# Substitutions in a nanobody against a Brachyspira HMA domain-containing protein

The target is an HMA domain-containing protein from Brachyspira: MKNVTIKIKGMGCQNCVKAVTEELSALDGVSKVNVSLENACAEVEYDESKVSTDKMLDTIKELEYEPSL

The starting nanobody, numbered sequentially along its chain, is: QVQLQESGGGLVQAGGSLRLSCAVSGSFFSIDNMGWYRQAPGKQREFVASIDDGGSTKYRDSVKGRFTISRDNAKNTVYLQMNSLKPEDTAVYYCNAILTLPGYSSNLYAYWGQGTQVTVSS

Predicted structure:
């Protein structure tokens, strides 16, 4: 299990936080997600053999936000 | 600390029924969304059903009319009533919850249970 913090630009509201939380959590290999509007970031605990951070970034980009590590 | 515990899985004949339960315990403030996913061997985890804090439900098309999700907010528990079970429903069923923690109302947290095996024999 590994942890990553992903910075996310463009989250303007709690509905955005909800969408990011739901989509990251649904990725196979993700065990815990914490998304913060105030800190503009997501903290993710994941199994690196099942999911990559690149997949997490792509997921957030598909929601039309701007992620970075 | 928040924990999700599934129960109610087992072996059942095709056409039979099972009721899954998932209880949320630990230190949390409110539960926004609860749901069920499943994973068969060699396949990706797939969405089954969800229910939000207002009682609005969503279902995977292949389970509509057969599965019913419900929640008991007093017990912080979500249920999945599975009727007319088919062999293709065989999987490990995982509970998911999206919730807030005390003192962190601007954050959402997602947690998973460890899973419960459902096996439907033909």
């Amino acid at each position: 299990m590994k942890n990553v913090t992903i910075k996310i630009k463009g989250m303007g509201c709690q509905n955005c936080v909800k969408a990011v939380t739901e989509e990251l959590s649904a990725l196979d290999g993700v065990s815990k997600v914490n998304v913060s509007l105030e800190n503009a970031c997501a903290e993710v605990e994941y199994d690196e053999s099942k999911v990559s951070t690149d997949k997490m970034l792509d997921t957030i980009k598909e929601l039309e936000y701007e992620p970075s590590l | 600390q928040v924990q999700l515990q599934e129960s109610g899985g087992g072996l059942v004949q095709a056409g039979g029924s099972l009721r899954l339960s998932c209880a949320v315990s630990g230190s949390f403030f409110s539960i926004d969304n609860m749901g069920w996913y499943r994973q068969a061997p060699g396949k990706q985890r797939e969405f089954v059903a969800s229910i939000d804090d207002g009682g609005s439900t969503k279902y995977r098309d292949s389970v509509k009319g057969r599965f019913t999700i419900s929640r008991d907010n007093a017990k912080n528990t979500v249920y999945l009533q599975m009727n007319s079970l088919k062999p293709e429903d065989t999987a490990v069923y995982y509970c998911n919850a999206i919730l807030t923690l005390p003192g962190y109302s601007s954050n959402l947290y997602a947690y998973w249970g460890q899973g419960t095996q459902v096996t439907v024999s033909s």

All structures and binding changes here are computed predictions, not measurements.

1. What do Asn33Ile in CDR1 and Ser106Leu in CDR3 do to the starting design? Together they are predicted to be tolerated, with essentially no change in binding. Ile33 packs on target Lys18 and Glu22, where asparagine had no steady contact, while Leu106, like the serine, only grazes the target. Binder Asn107 loses its hydrogen bond to target Asn34, which may offset any gain. The starting design remains the baseline.

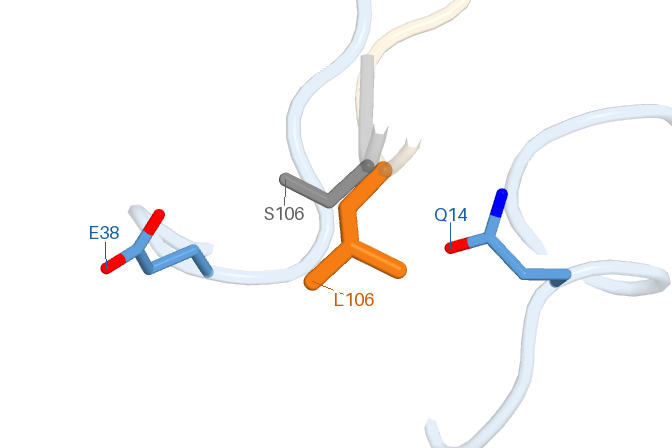
Ser106Leu near target Gln14 and Glu38, with the old side chain gray, the new one orange and target residues blue. Here and below, any dashes link polar atoms that lie close in one sampled model; some don't hold up in repeat predictions, and the text doesn't count them.

2. How does the CDR3 pair Asn107Leu and Ala110Tyr fare? It is predicted to weaken binding and is dropped. In the baseline, Asn107 hydrogen-bonds to target Asn34 and Ser36, while Ala110 packs on target Val33 and pairs with its backbone. The variant has no reliable modelled placement, so its contacts are unknown. Leucine cannot make side-chain hydrogen bonds and tyrosine may be too bulky, so either could be responsible.

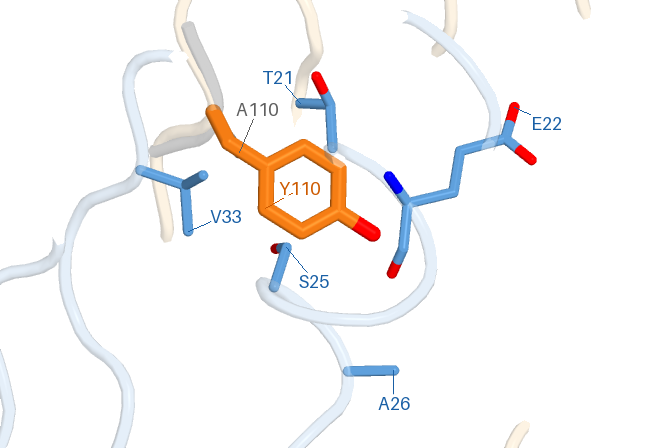
Ala110Tyr laid onto the earlier design's pose, with target Thr21, Glu22, Ser25, Ala26 and Val33.

3. What follows from Tyr109Phe, which removes one hydroxyl from CDR3? It is predicted to strengthen binding greatly and becomes the baseline. Both rings pack on Asn34 in the target's strand, and binder Ser106 gains a hydrogen bond to the backbone of target Glu38. A less polar ring may let the loop settle better, but the contacts hardly explain so large an effect.

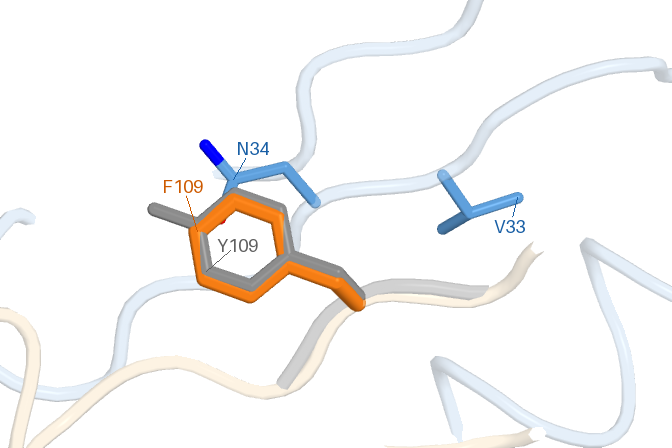
Tyr109Phe beside target Val33 and Asn34.

4. What happens when Leu108Arg and Phe109Glu put charges into CDR3? The pair is predicted to be severely damaging, so the baseline stands. Leu108 packs on Val17, Lys18 and Thr21 of the target's helix and pairs with the backbone of target Val35, while Phe109 covers target Asn34. The variant cannot be placed with confidence. Burying charges is costly, and Arg108 might also be repelled by target Lys18.

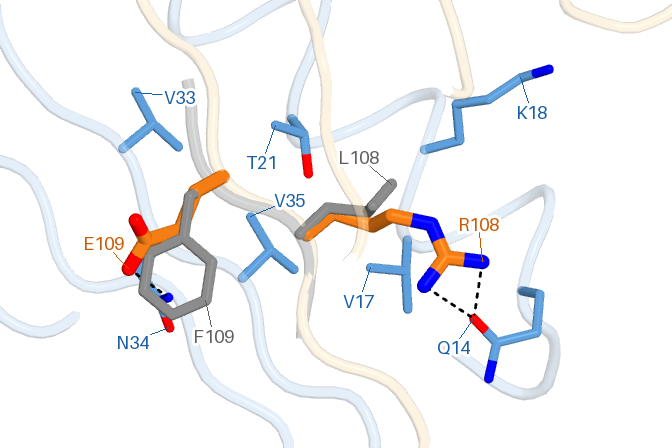
Leu108Arg and Phe109Glu with target Gln14, Val17, Lys18, Thr21 and Val33 to Val35.

5. What is the effect of Asn96Asp, at the base of CDR3, with Asn107Leu? Binding is predicted to weaken sharply, and neither is kept. Asn96 hydrogen-bonds to target Ser25, and Asn107 to target Asn34 and Ser36. With no dependable structure for the variant, the cause is uncertain. Aspartate adds a charge not far from target Glu22, and leucine removes a polar group suited to the strand's polar face.

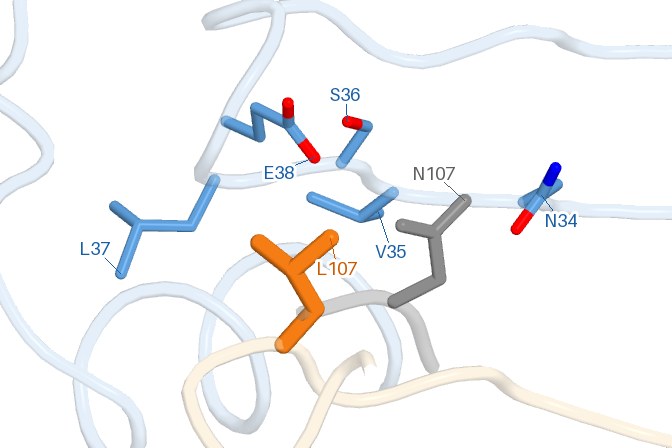
Asn107Leu along target Asn34, Val35, Ser36, Leu37 and Glu38.

6. What does Ser106Gly do? It is predicted to impair binding and is set aside. Glycine keeps serine's backbone hydrogen bond with target Leu37 but loses both the packing and the hydrogen bond at target Glu38. Binder Asn107 also stops packing on target Val35, and framework Trp112 loses its hydrogen bond to target Ser25. Removing the side chain may leave the loop too flexible.

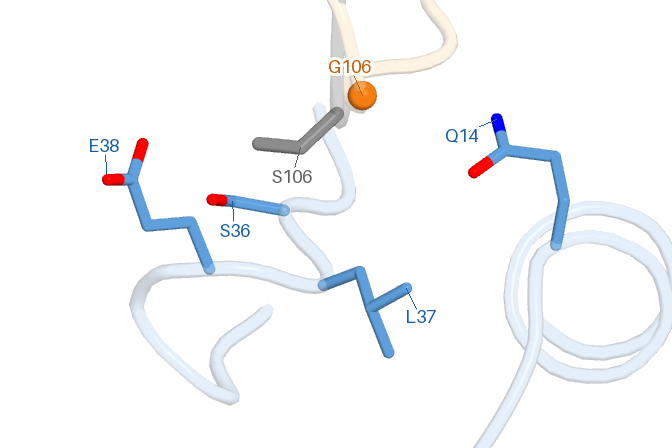
Ser106Gly near target Gln14, Ser36, Leu37 and Glu38.

7. How does Phe109Leu compare with the baseline? It is predicted to weaken binding, so phenylalanine stays. Leucine still packs on target Asn34, but binder Asn96 loses its hydrogen bond to target Ser25, and binder Ser106 lets go of target Glu38. A flat, nonpolar ring seems to support the surrounding loop better than a branched chain does.

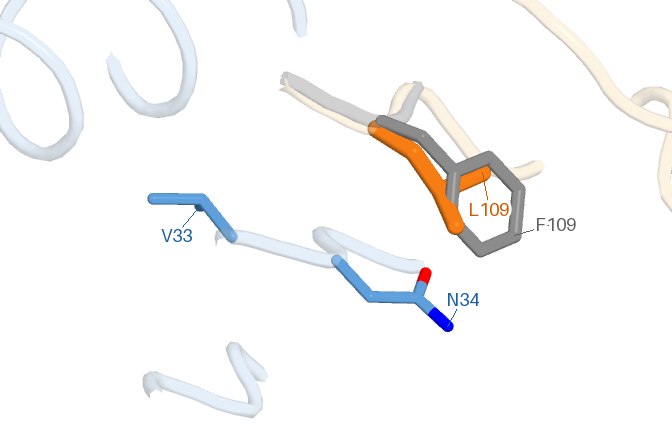
Phe109Leu beside target Val33 and Asn34.

8. What comes of Ile98Phe with Leu108Arg, both in CDR3? They are predicted to impair binding severely and are discarded. Both original residues lie against the target's helix, Ile98 on Thr21 and Glu22, and Leu108 on Val17, Lys18 and Thr21. No trustworthy complex emerges for the variant. Arginine at 108 is again a suspect, though crowding by Phe98 cannot be excluded.

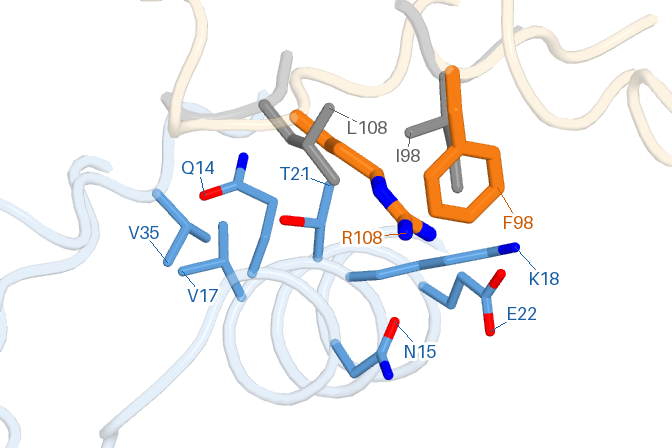
Leu108Arg and Ile98Phe laid onto the earlier design's pose, with target Gln14, Asn15, Val17, Lys18, Thr21, Glu22 and Val35.

9. What if Asn107Phe is combined with Phe109Leu? A large loss of binding is predicted, and the baseline is unchanged. The variant's position on the target is uncertain, but phenylalanine cannot reproduce Asn107's side-chain hydrogen bonds with target Asn34 and Ser36. Phe109Leu alone costs less, which suggests that the substitution at 107 adds harm.

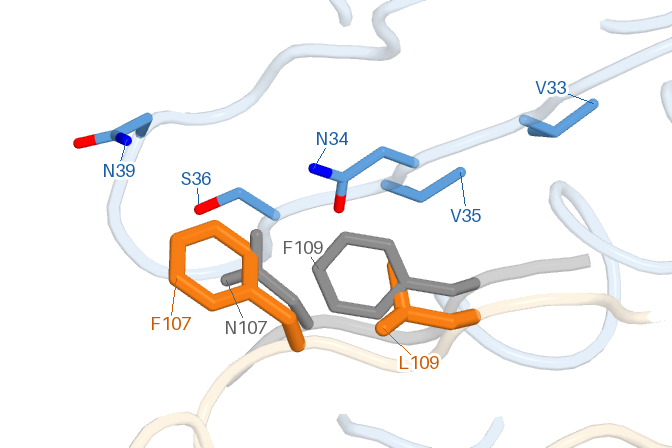
Asn107Phe and Phe109Leu with target Val33 to Ser36 and Asn39.

10. What does a small polar residue do in Phe109Ser? This substitution is predicted to be very damaging and is not retained. Serine replaces packing on target Asn34 with a hydrogen bond to it. Meanwhile binder Ala110 stops packing on target Val33, and binder Ser106 and Trp112 lose hydrogen bonds to the backbones of target Glu38 and Val30, respectively. One new polar contact apparently cannot replace the ring's support.

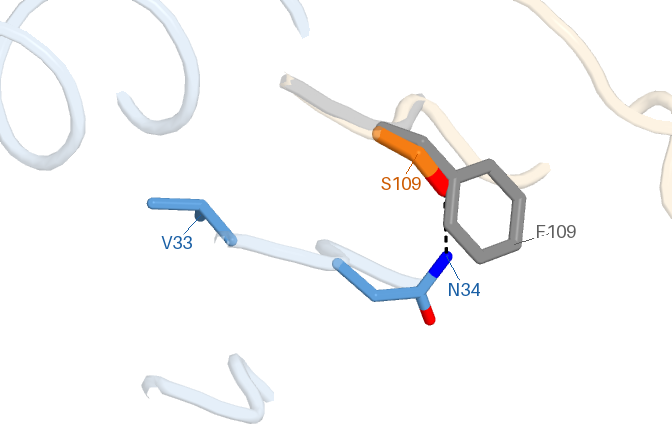
Phe109Ser beside target Val33 and Asn34.

11. How does Asn107Ile fare alongside Phe109Leu? The pair is predicted to weaken binding greatly and is dropped. Again no reliable placement is found, and the loss exceeds that from Phe109Leu alone. Leucine, phenylalanine and isoleucine at 107 now all appear in poorer variants, consistent with target Asn34 and Ser36 preferring a polar partner, although each comes with a second substitution.

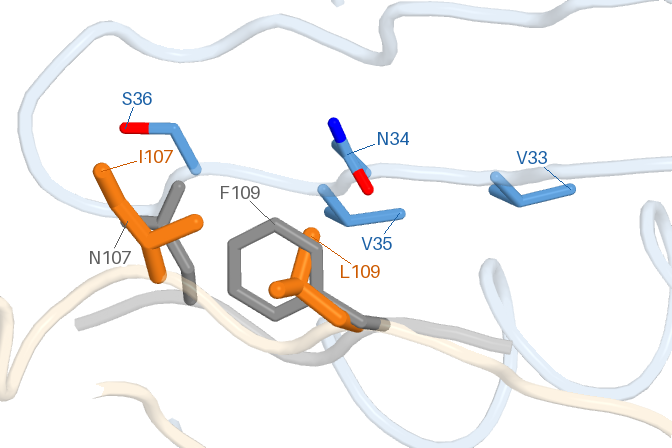
Asn107Ile and Phe109Leu with target Val33, Asn34, Val35 and Ser36.

12. What do Gly103Glu and Ser106Leu do together in CDR3? They are predicted to impair binding, leaving the baseline in place. Neither glycine nor glutamate at 103 touches the target steadily. Leu106 makes only glancing contacts, without serine's hydrogen bonds to the backbones of target Leu37 and Glu38. Replacing glycine could alter the loop's shape, so the loss cannot be assigned to leucine alone.

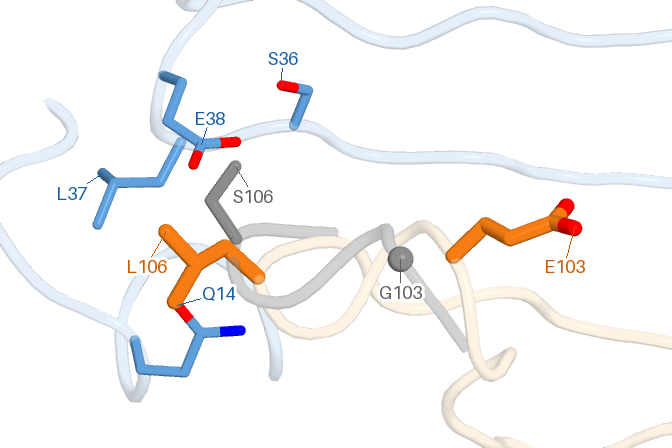
Ser106Leu and Gly103Glu, with target Gln14, Ser36, Leu37 and Glu38.

13. What is the result of Ala110Glu on its own? It is predicted to be severely damaging, and alanine stays. Ala110 sits against target Val33, held by a backbone hydrogen bond, whereas the variant has no convincing bound structure. A longer, charged side chain probably fits poorly between the target's strand and helix, near target Glu22.

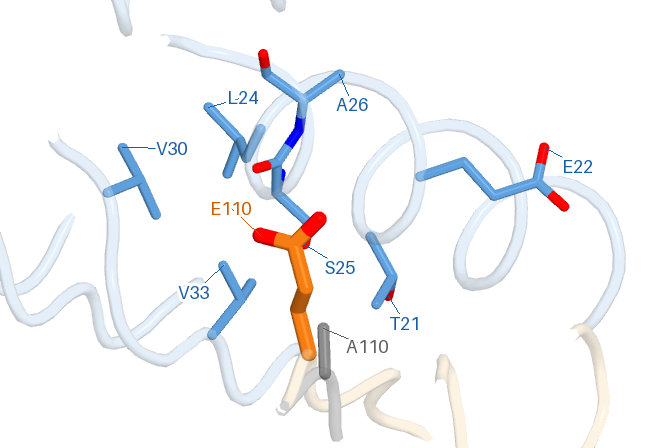
Ala110Glu laid onto the earlier design's pose, with target Thr21, Glu22, Leu24, Ser25, Ala26, Val30 and Val33.

14. What about Ser106Gln with Ala110Trp? Binding is predicted to weaken greatly, so neither carries forward. The original residues pair with the target's backbone at Leu37 and Val33, respectively, and the variant cannot be placed reliably. Tryptophan follows tyrosine and glutamate in suggesting that position 110 has little room, though Gln106 may contribute.

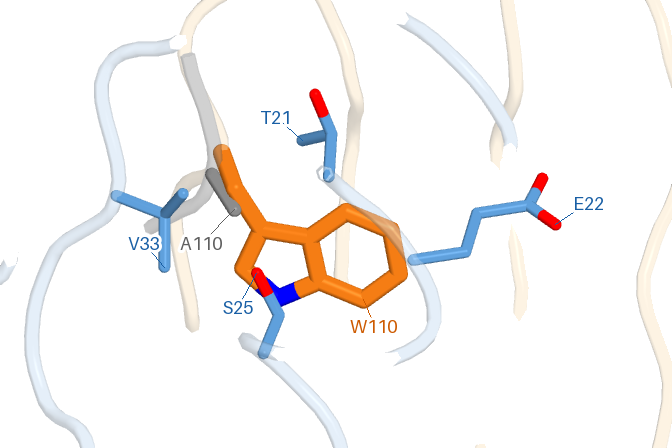
Ala110Trp with target Thr21, Glu22, Ser25 and Val33.

15. What happens when Asn33Ile is paired with Leu108Thr? The pair is predicted to improve binding and becomes the baseline. Ile33 adds packing on target Glu22. Thr108 gives up leucine's contact with target Val17 but hydrogen-bonds to target Gln14, keeping the packing on target Lys18 and Thr21 and the backbone bond with target Val35. Framework Arg45 gains a hydrogen bond to the backbone of target Val30, while binder Asn96, Ser106 and Trp112 each lose one. These mixed changes do not single out either substitution.

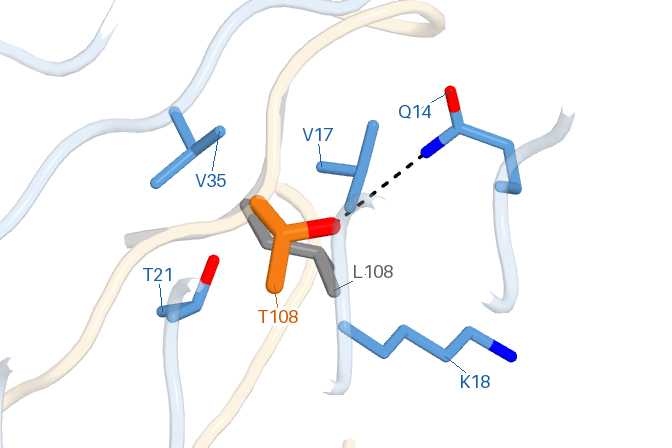
Leu108Thr with target Gln14, Val17, Lys18, Thr21 and Val35.

16. How do Ser106Leu and Thr108Phe affect this baseline? They are predicted to be advantageous, and both are kept. Leu106 trades serine's packing on target Glu38 for packing on target Gln14 and Leu37, preserving the backbone bond with Leu37. Phe108 gives up threonine's hydrogen bond to target Gln14 but covers Gln14, Val17, Lys18 and Thr21. Binder Ser105 now hydrogen-bonds to target Gln14 through its backbone, and binder Asn96 and Trp112 regain their bonds to target Ser25, though Asn107 loses its bond to target Ser36. The two nonpolar side chains may pack cooperatively, which would explain why Leu106 only grazes the target in earlier variants.

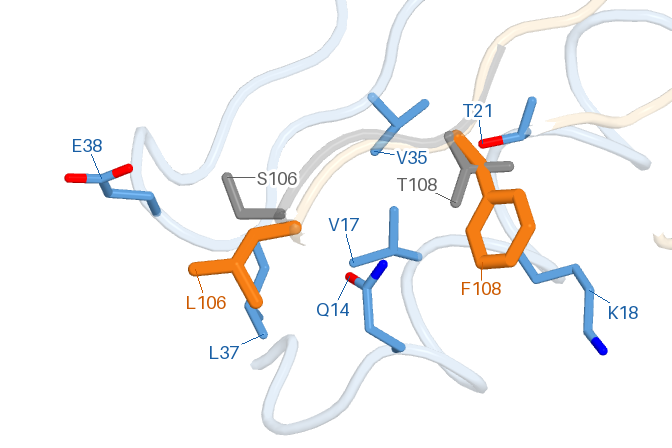
Thr108Phe and Ser106Leu with target Gln14, Val17, Lys18, Thr21, Val35, Leu37 and Glu38.

The best design carries Asn33Ile, Ser106Leu, Leu108Phe and Tyr109Phe, and is predicted to bind far better than the start, with a confidently modelled interface. Its sequence is: QVQLQESGGGLVQAGGSLRLSCAVSGSFFSIDIMGWYRQAPGKQREFVASIDDGGSTKYRDSVKGRFTISRDNAKNTVYLQMNSLKPEDTAVYYCNAILTLPGYSLNFFAYWGQGTQVTVSS

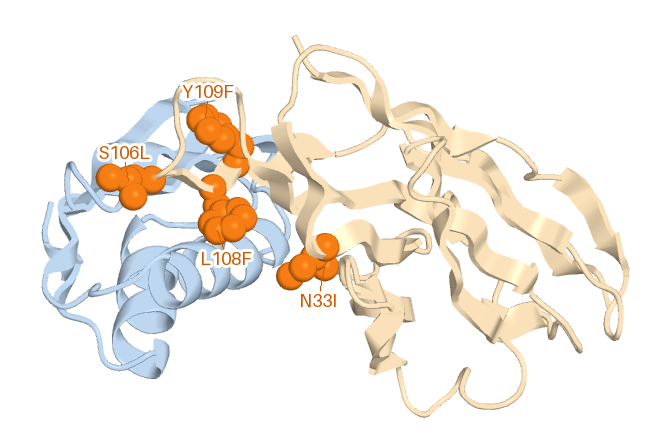
The final complex, with the target pale blue, the binder pale orange and side chains that differ from the start as orange spheres.

The predictions favor a CDR3 that runs along the target's strand, with the backbones of binder positions 106, 108 and 110 bonded to target Leu37, Val35 and Val33. Phenylalanine at 109 is the best-supported choice, outdoing tyrosine, leucine and serine. Position 110 appears to need a small side chain and 107 a polar one such as asparagine. Position 108 accepts uncharged residues of several sizes, with phenylalanine favored in combination with Leu106.

Against the target's helix, the favored design places Ile33 and Ile98 for packing, Asp32 in a salt bridge with target Lys18, and Asn96 and Trp112 in hydrogen bonds with target Ser25. Framework Gln39 and Arg45 hold the target's loop around Asp28, though the framework and Asp32 are never varied. The predictions argue against glycine at 106, serine or leucine at 109, and glutamate at 110. On the weaker evidence of paired substitutions, they also discourage bulky rings at 110, hydrophobic residues at 107, and charges at 96, 108 or 109.